# Recognition of a DUF3775 domain by a helical minibinder

Exposed leucines set among charged and amide side chains pose a double problem for a binder, which must cover the hydrocarbon without leaving polar groups buried and unpartnered. Such a surface, on a DUF3775 domain-containing protein from Verrucomicrobiae, was the target of a 67-residue minibinder.

Target sequence: MDLPFKILNLEQIAEIGLLTDATRAHYARHSESGFHSADNQNDPGPPEAERKRNEAINDLSLEARQELIALYFFGRRIDRNPRYWNSDLRTALTQLNNPNVLDTDNLHDYLKLALKAFGITY

Starting binder: ESWREYLMSIFSKEELLRILRQNLEEQEAAEASGDPRNGWFSARNESSQRRNIRELRELYRAVLRSQ

Co-folded model of the target and the binder:
């Protein structure tokens, strides 16, 4: 099976995944409910890693963004059989406007699982 | 293979047009609102938002004109 995506590249996937991991690490250190309270001195807004992650996703063409969303949905499957790829592309197209579709702490893990199913490890 | 050709291999023309029209309407409404709190569509990301709308319009037109 050839690589499933035509526009999205491994550098983009790795960057977004690593920035997600850094974002997760930031919030794990601040895991208590209400840590982002009204204290403006201690609420610096989203961490730089999260801002960079969102920028990297926003800088993707819509075709690449569809591929990333599809890769994520594929990685979440229990049976990551490449025959489901077109189904995940279909679902991803309906989610292009959903800013929360990739908002998961485990994004990098799922992207790696998906790539592994296509024979790609990084 | 173009993005249009690939999508038309997995969607019917009618289905694809419906999804793309919905996406366009949502992004155009977000742009018209100017609300900086729209996440992906905030004023901070205005150039990306305009690019996304342009890409969707181009794709929509290509699908509309195809067989």
């Amino acid at each position: 099976m050839d690589l499933p995506f035509k526009i999205l590249n491994l550098e983009q996937i790795a960057e977004i995944g690593l920035l997600t991991d850094a974002t997760r690490a930031h919030y794990a250190r601040h895991s208590e409910s209400g840590f982002h309270s009204a204290d403006n001195q201690n609420d610096p807004g989203p961490p730089e890693a999260e801002r960079k992650r969102n920028e990297a996703i926003n800088d993707l063409s819509l075709e690449a963004r569809q591929e990333l969303i599809a890769l994520y949905f594929f990685g979440r499957r229990i049976d990551r059989n490449p025959r489901y790829w077109n189904s995940d592309l279909r679902t991803a197209l309906t989610q292009l406007n959903n800013p929360n579709v990739l908002d998961t702490d485990n994004l990098h893990d799922y992207l790696k699982l998906a790539l592994k199913a296509f024979g790609i490890t990084y | 293979e173009s993005w249009r050709e690939y999508l038309m291999s997995i969607f019917s023309k009618e289905e694809l047009l419906r999804i793309l029209r919905q996406n366009l309407e949502e992004q155009e409404a977000a742009e018209a609102s100017g609300d900086p709190r729209n996440g992906w569509f905030s004023a901070r990301n205005e150039s990306s938002q305009r690019r996304n709308i342009r890409e969707l319009r181009e794709l929509y037109r290509a699908v509309l004109r195809s067989q």

All structures and effects on binding were computed predictions, not measurements. Each variant carried substitutions in the baseline, the best binder up to that point, and was compared with it.

## Leu20Tyr and Glu26Asp

Leu20Tyr with Glu26Asp greatly reduced predicted binding, leaving no reliable model of the complex. In the binder's second helix, Leu20 had grazed target Leu93, and Glu26 had hydrogen-bonded to target Asn97. Either the bulkier ring or the shorter acid could have been responsible.

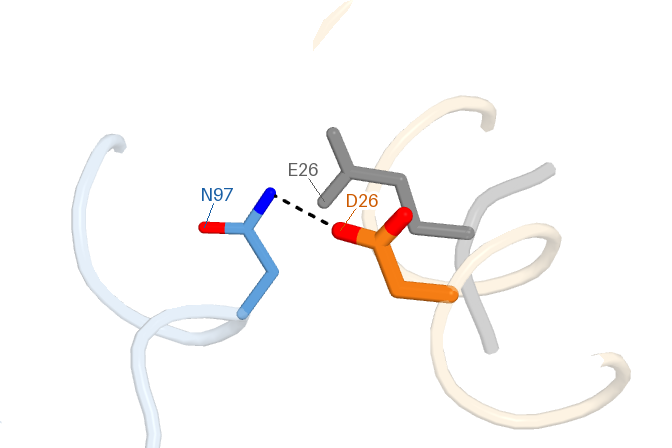
Glu26Asp beside target Asn97, with the old side chain gray, the new one orange and the target residue blue. Throughout, dashed lines are the polar contacts of just the one model drawn; the text counts only contacts that most of the models share.

## Glu1Gln and Ser48Tyr

The variant carrying Glu1Gln and Ser48Tyr ranked higher and became the baseline. Ser48, in the binder's third helix, had scarcely reached target Asn58 and Asp59, whereas tyrosine lay against both and hydrogen-bonded to the aspartate. Binder Gln1 kept a backbone hydrogen bond to target Lys6 but lacked the former salt bridge. Tyrosine thus added contacts, although its contribution was not isolated.

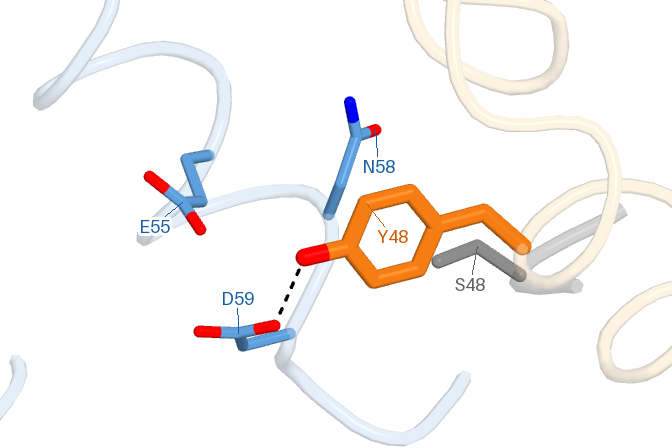
Ser48Tyr with target Glu55, Asn58 and Asp59.

## Gln27Arg

Gln27Arg, in the second helix, was predicted to weaken binding. Arginine preserved glutamine's interactions with target Asn97 and added a hydrogen bond to the backbone of target Leu96. Losses elsewhere may have outweighed this: binder Ile10 no longer rested against target Arg90, and binder Arg51 lost its bond to the backbone of target Asp59.

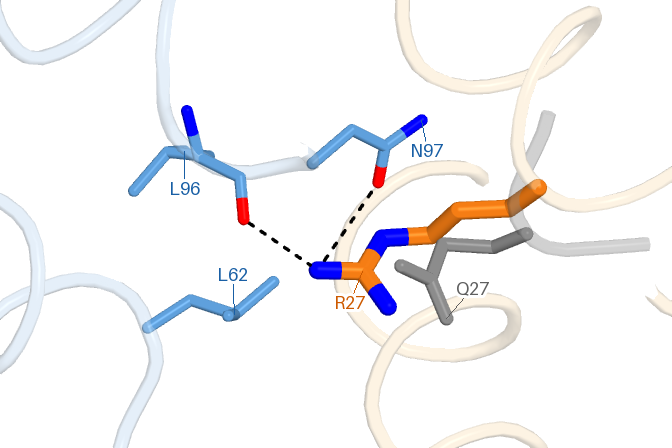
Gln27Arg with target Leu62, Leu96 and Asn97.

## Ile10Val

Computed binding went down with Ile10Val. From the binder's first helix, isoleucine had spanned target Asn86, Leu89 and Arg90. Valine retained only the packing and backbone hydrogen bond with the arginine, suggesting that it was too short to fill the site.

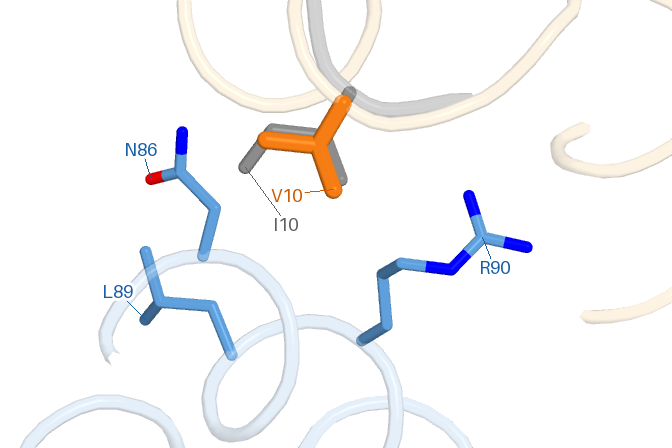
Ile10Val with target Asn86, Leu89 and Arg90.

## Phe11Asp

Phe11Asp was predicted to be severely damaging, and the binder could not be placed with confidence. The ring, in the loop after the first helix, had covered target Arg90 and Leu93. Aspartate probably both removed that cover and brought a strongly hydrated charge close to the leucine.

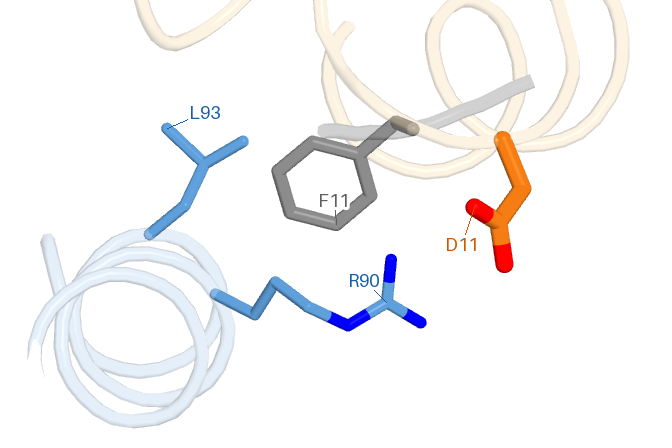
Phe11Asp laid onto the earlier design's pose, with target Arg90 and Leu93.

## Gln1Trp and Trp40Arg

Together, Gln1Trp and Trp40Arg ranked lower. The binder's loop residue Trp40 had touched target Ile57, Ile69, Asn98, Pro99 and Leu102, a mostly nonpolar patch where arginine found no lasting partner. Binder Trp1 lay against target Lys6 and Ile7, but the binder shifted and lost hydrogen bonds to target Asn97 and Asp59. Uncovering the patch was a plausible cause, though the substitutions were not separated.

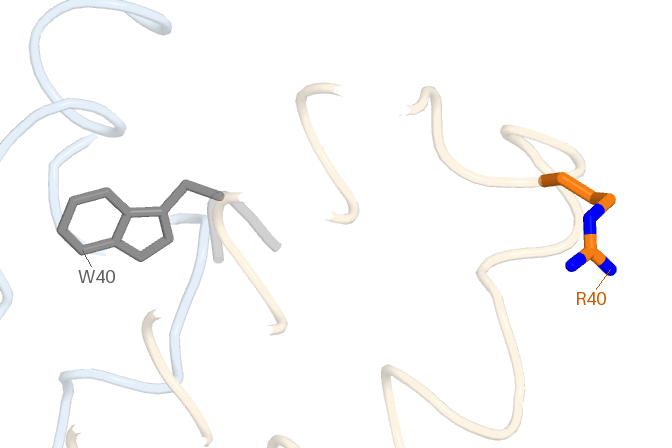
Trp40Arg, with the old binder laid onto the new pose and no target residue near enough to draw.

## Ile10Gln and Leu20Ile

Predicted binding was reduced by Ile10Gln with Leu20Ile. Polar glutamine kept the backbone hydrogen bond to target Arg90 but none of isoleucine's packing, while binder position 20 lost its faint contact with target Leu93. Binder Asn23 also rearranged its hydrogen bonds, and binder Gln27 lost its bond to target Asn97, so the cost may have been spread along the interface.

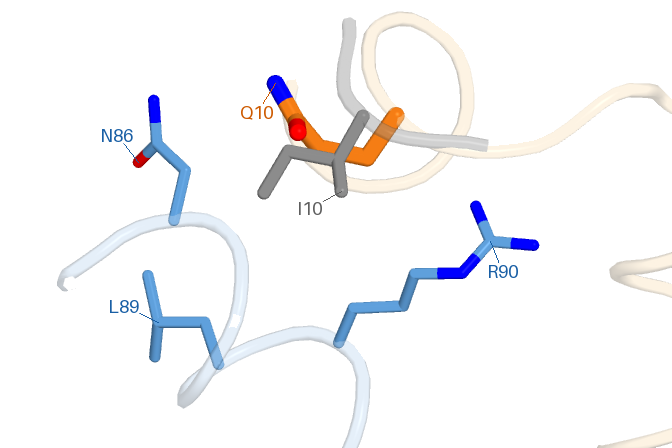
Ile10Gln with target Asn86, Leu89 and Arg90.

## Gln1Ser and Arg51Met

Gln1Ser with Arg51Met ranked far lower and gave no trustworthy bound structure. Binder Gln1 had bonded to target Lys6 through its backbone. Arg51, in the binder's third helix, had donated hydrogen bonds to the target backbone at Asn58, Asp59 and Leu60, despite the like charge of nearby target Arg65. Methionine cannot donate such bonds, which offered a possible explanation.

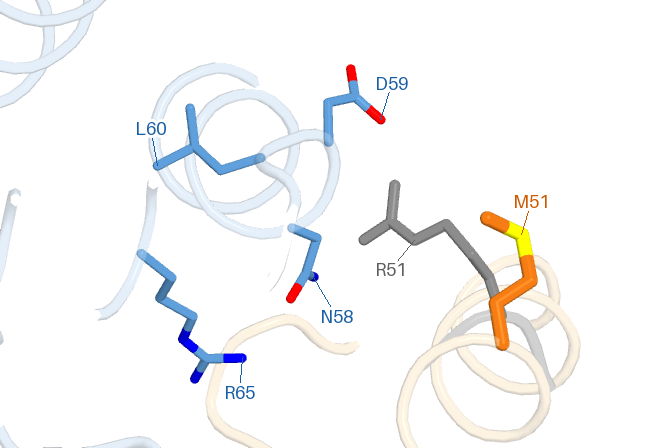
Arg51Met with target Asn58, Asp59, Leu60 and Arg65.

## Trp3Thr and Leu20Met

Computed binding fell sharply with Trp3Thr and Leu20Met, and the binder's placement became uncertain. In the first helix, tryptophan had covered target Leu62 and Glu63 while hydrogen-bonding to target Gln66. Threonine was probably too small for this double role, although methionine at the lightly engaged position 20 may have contributed.

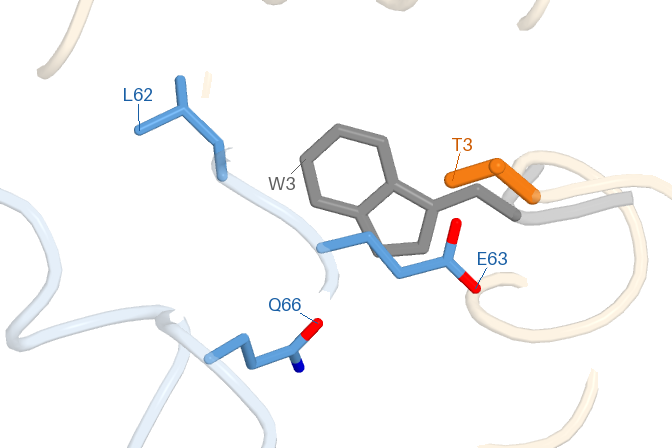
Trp3Thr laid onto the earlier design's pose, with target Leu62, Glu63 and Gln66.

## Glu15Met and Ile19Glu

The second-helix pair Glu15Met and Ile19Glu was predicted to be damaging. Methionine exchanged a salt bridge with target Arg90 for simple packing. The new glutamate still touched target Leu93 and Thr94, presumably at the cost of partly desolvating its charge. Nearby, binder Leu7 parted from target Leu93, and backbone hydrogen bonds from binder Ile10 and Asn23 disappeared.

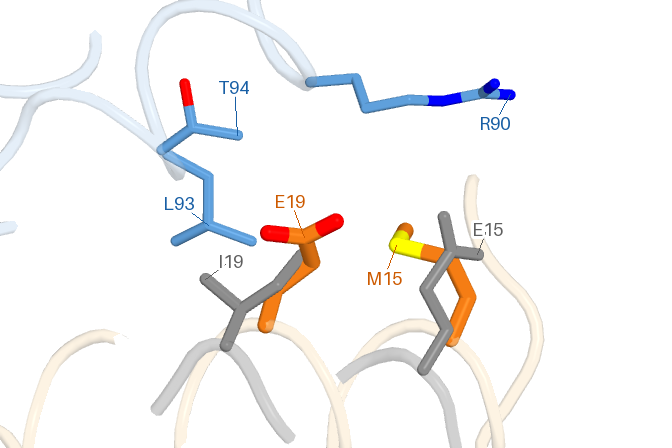
Ile19Glu and Glu15Met with target Arg90, Leu93 and Thr94.

## Gln1Lys and Tyr6Arg

Gln1Lys with Tyr6Arg improved predicted binding, and both were carried forward. Tyrosine, in the first helix, had touched target Lys6 and Leu89 and hydrogen-bonded to target Trp85. Arginine stayed against that lysine and formed a salt bridge with target Glu63, while binder Lys1 made no persistent contact. The new ion pair may have compensated for the losses, but neither substitution was tested alone.

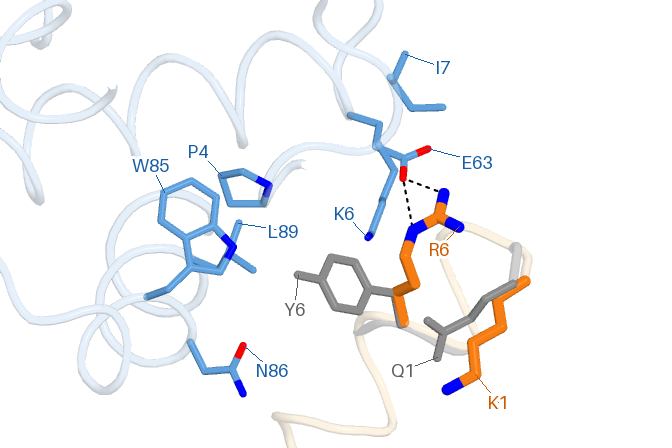
Tyr6Arg and Gln1Lys with target residues including Lys6, Glu63, Trp85 and Leu89.

## Leu7Ile and Ile10Leu

Exchanging isomers through Leu7Ile and Ile10Leu lowered computed binding. In the binder's first helix, position 7 left target Leu93 and merely brushed target Gln66. Position 10 kept its other contacts but lost its packing against target Arg90. Since size was conserved, the placement of the branches appeared to matter.

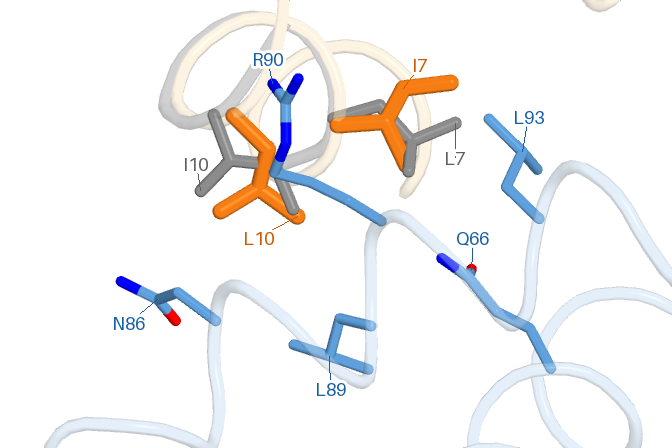
Ile10Leu and Leu7Ile with target Gln66, Asn86, Leu89, Arg90 and Leu93.

## Arg44Lys and Arg51Ser

Arg44Lys and Arg51Ser were jointly predicted to weaken binding. The third helix lost both the salt bridge from position 44 to target Asp59 and the hydrogen bonds from position 51 to the target backbone at Asn58 and Leu60. Neither replacement engaged the target consistently, perhaps for want of arginine's reach and broad guanidinium group.

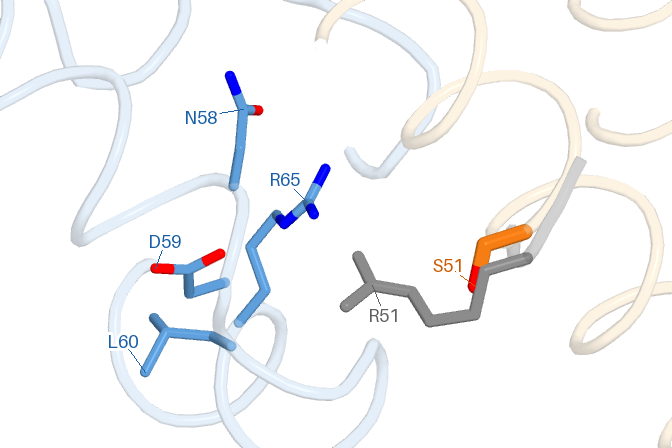
Arg51Ser with target Asn58, Asp59, Leu60 and Arg65.

## Tyr48Arg

Tyr48Arg left predicted binding essentially unchanged and was not retained. Like tyrosine, arginine lay along target Asn58 and Asp59, here bonding to the backbone of the former and pairing with the charge of the latter. Either long side chain with a donor at its tip seemed to suit the site.

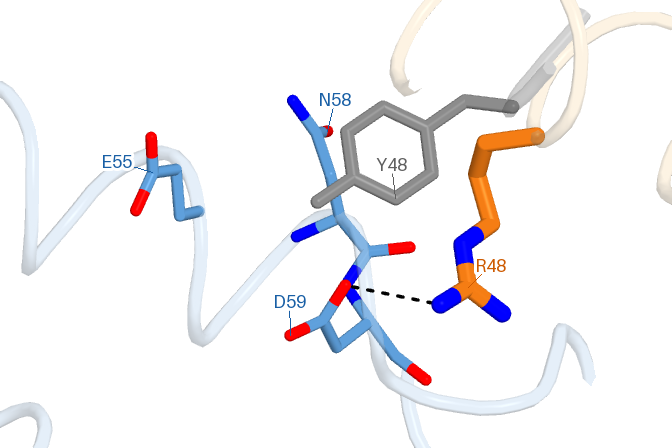
Tyr48Arg with target Glu55, Asn58 and Asp59.

## Glu15Met and Phe41Ile

Glu15Met with Phe41Ile was predicted to be tolerated, without displacing the baseline. Packing again replaced the salt bridge to target Arg90, binder loop position 41 lost touch with target Asn54, and other contacts were redistributed. This suggested that Ile19Glu had been the costlier member of the earlier pair, although the baselines differed.

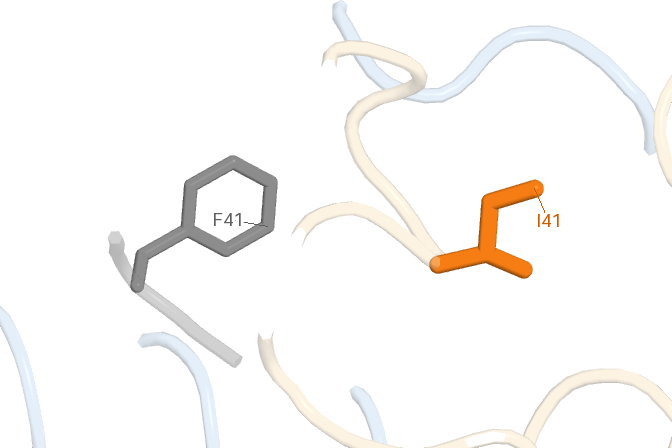
Phe41Ile, with the old binder laid onto the new pose and no target residue near enough to draw.

## Asn23Leu

Computed binding went up with Asn23Leu, which entered the baseline. Asparagine, in the second helix, had hydrogen-bonded to the backbone of target Leu93. Leucine instead settled against target Leu96 and Asn97, with its own backbone bonding to the latter. Nonpolar burial here was apparently worth more than the amide's hydrogen bond.

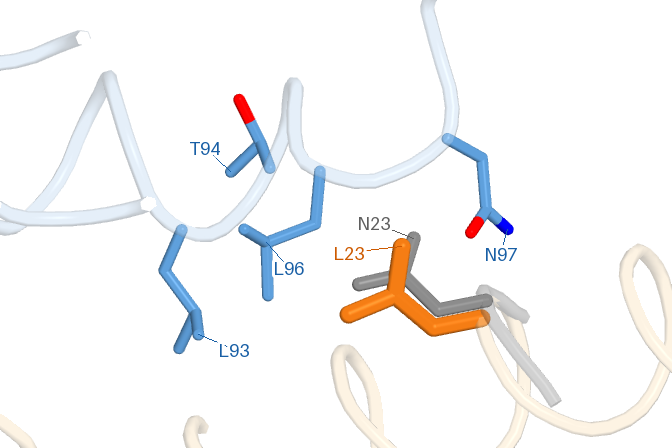
Asn23Leu with target Leu93, Thr94, Leu96 and Asn97.

## Asn45Arg

Asn45Arg ranked about level with the baseline and was not kept. Neither side chain at this third-helix position made a sustained target contact. Elsewhere, binder Trp40 met target Arg51, while binder Ile10 and Glu15 lost polar links to target Arg90, with no evident net effect.

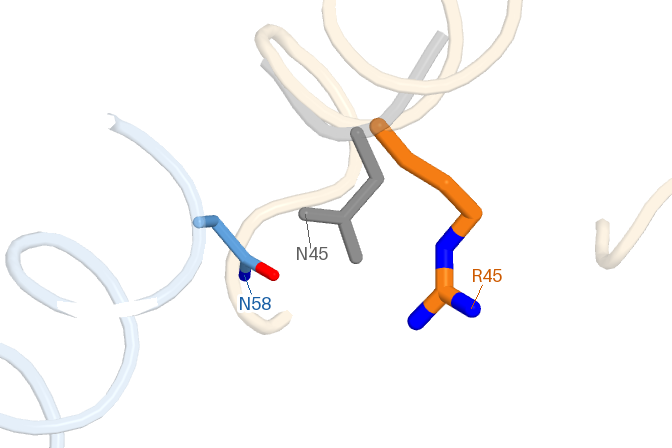
Asn45Arg beside target Asn58.

## The resulting binder

The best design was the Asn23Leu variant, which also carried Lys1, Arg6 and Tyr48. It ranked far higher than the starting binder, and its interface was predicted with confidence.

Final binder: KSWRERLMSIFSKEELLRILRQLLEEQEAAEASGDPRNGWFSARNESYQRRNIRELRELYRAVLRSQ

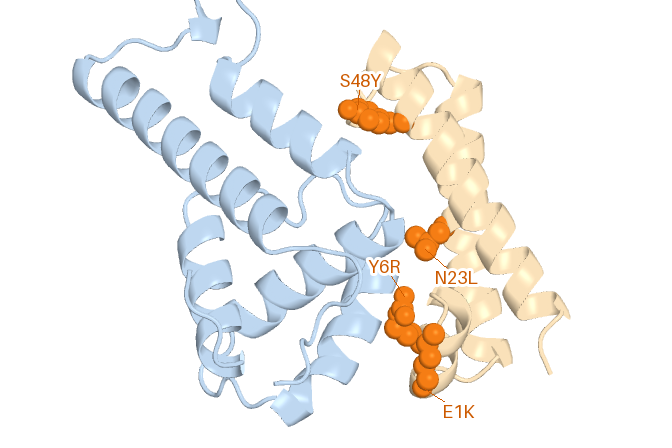
The final complex, with the target pale blue, the binder pale orange and side chains that differ from the start as orange spheres.

## What the predictions favored

The predictions favored closely fitted nonpolar side chains over the target surface from Leu89 to Asn97, supplied by binder Leu7, Ile10, Phe11, Ile19 and Leu23. Binder Trp3 covered target Leu62, and binder Trp40 lay against target Pro99. Around these, long polar side chains were preferred: binder Arg6 for target Glu63, binder Arg44 and either tyrosine or arginine at position 48 for target Asp59, binder Arg51 for the adjoining target backbone, and binder Glu26 and Gln27 for target Asn97.

Binder positions 15, 41 and 45 tolerated the replacements tried. The clearest changes to avoid were shortening Ile10, replacing Phe11 with an acid and extending Gln27 to arginine. On the weaker evidence of paired substitutions, the predictions also disfavored removing either binder tryptophan or Arg51, placing an acid at position 19, and rebranching positions 7 and 10.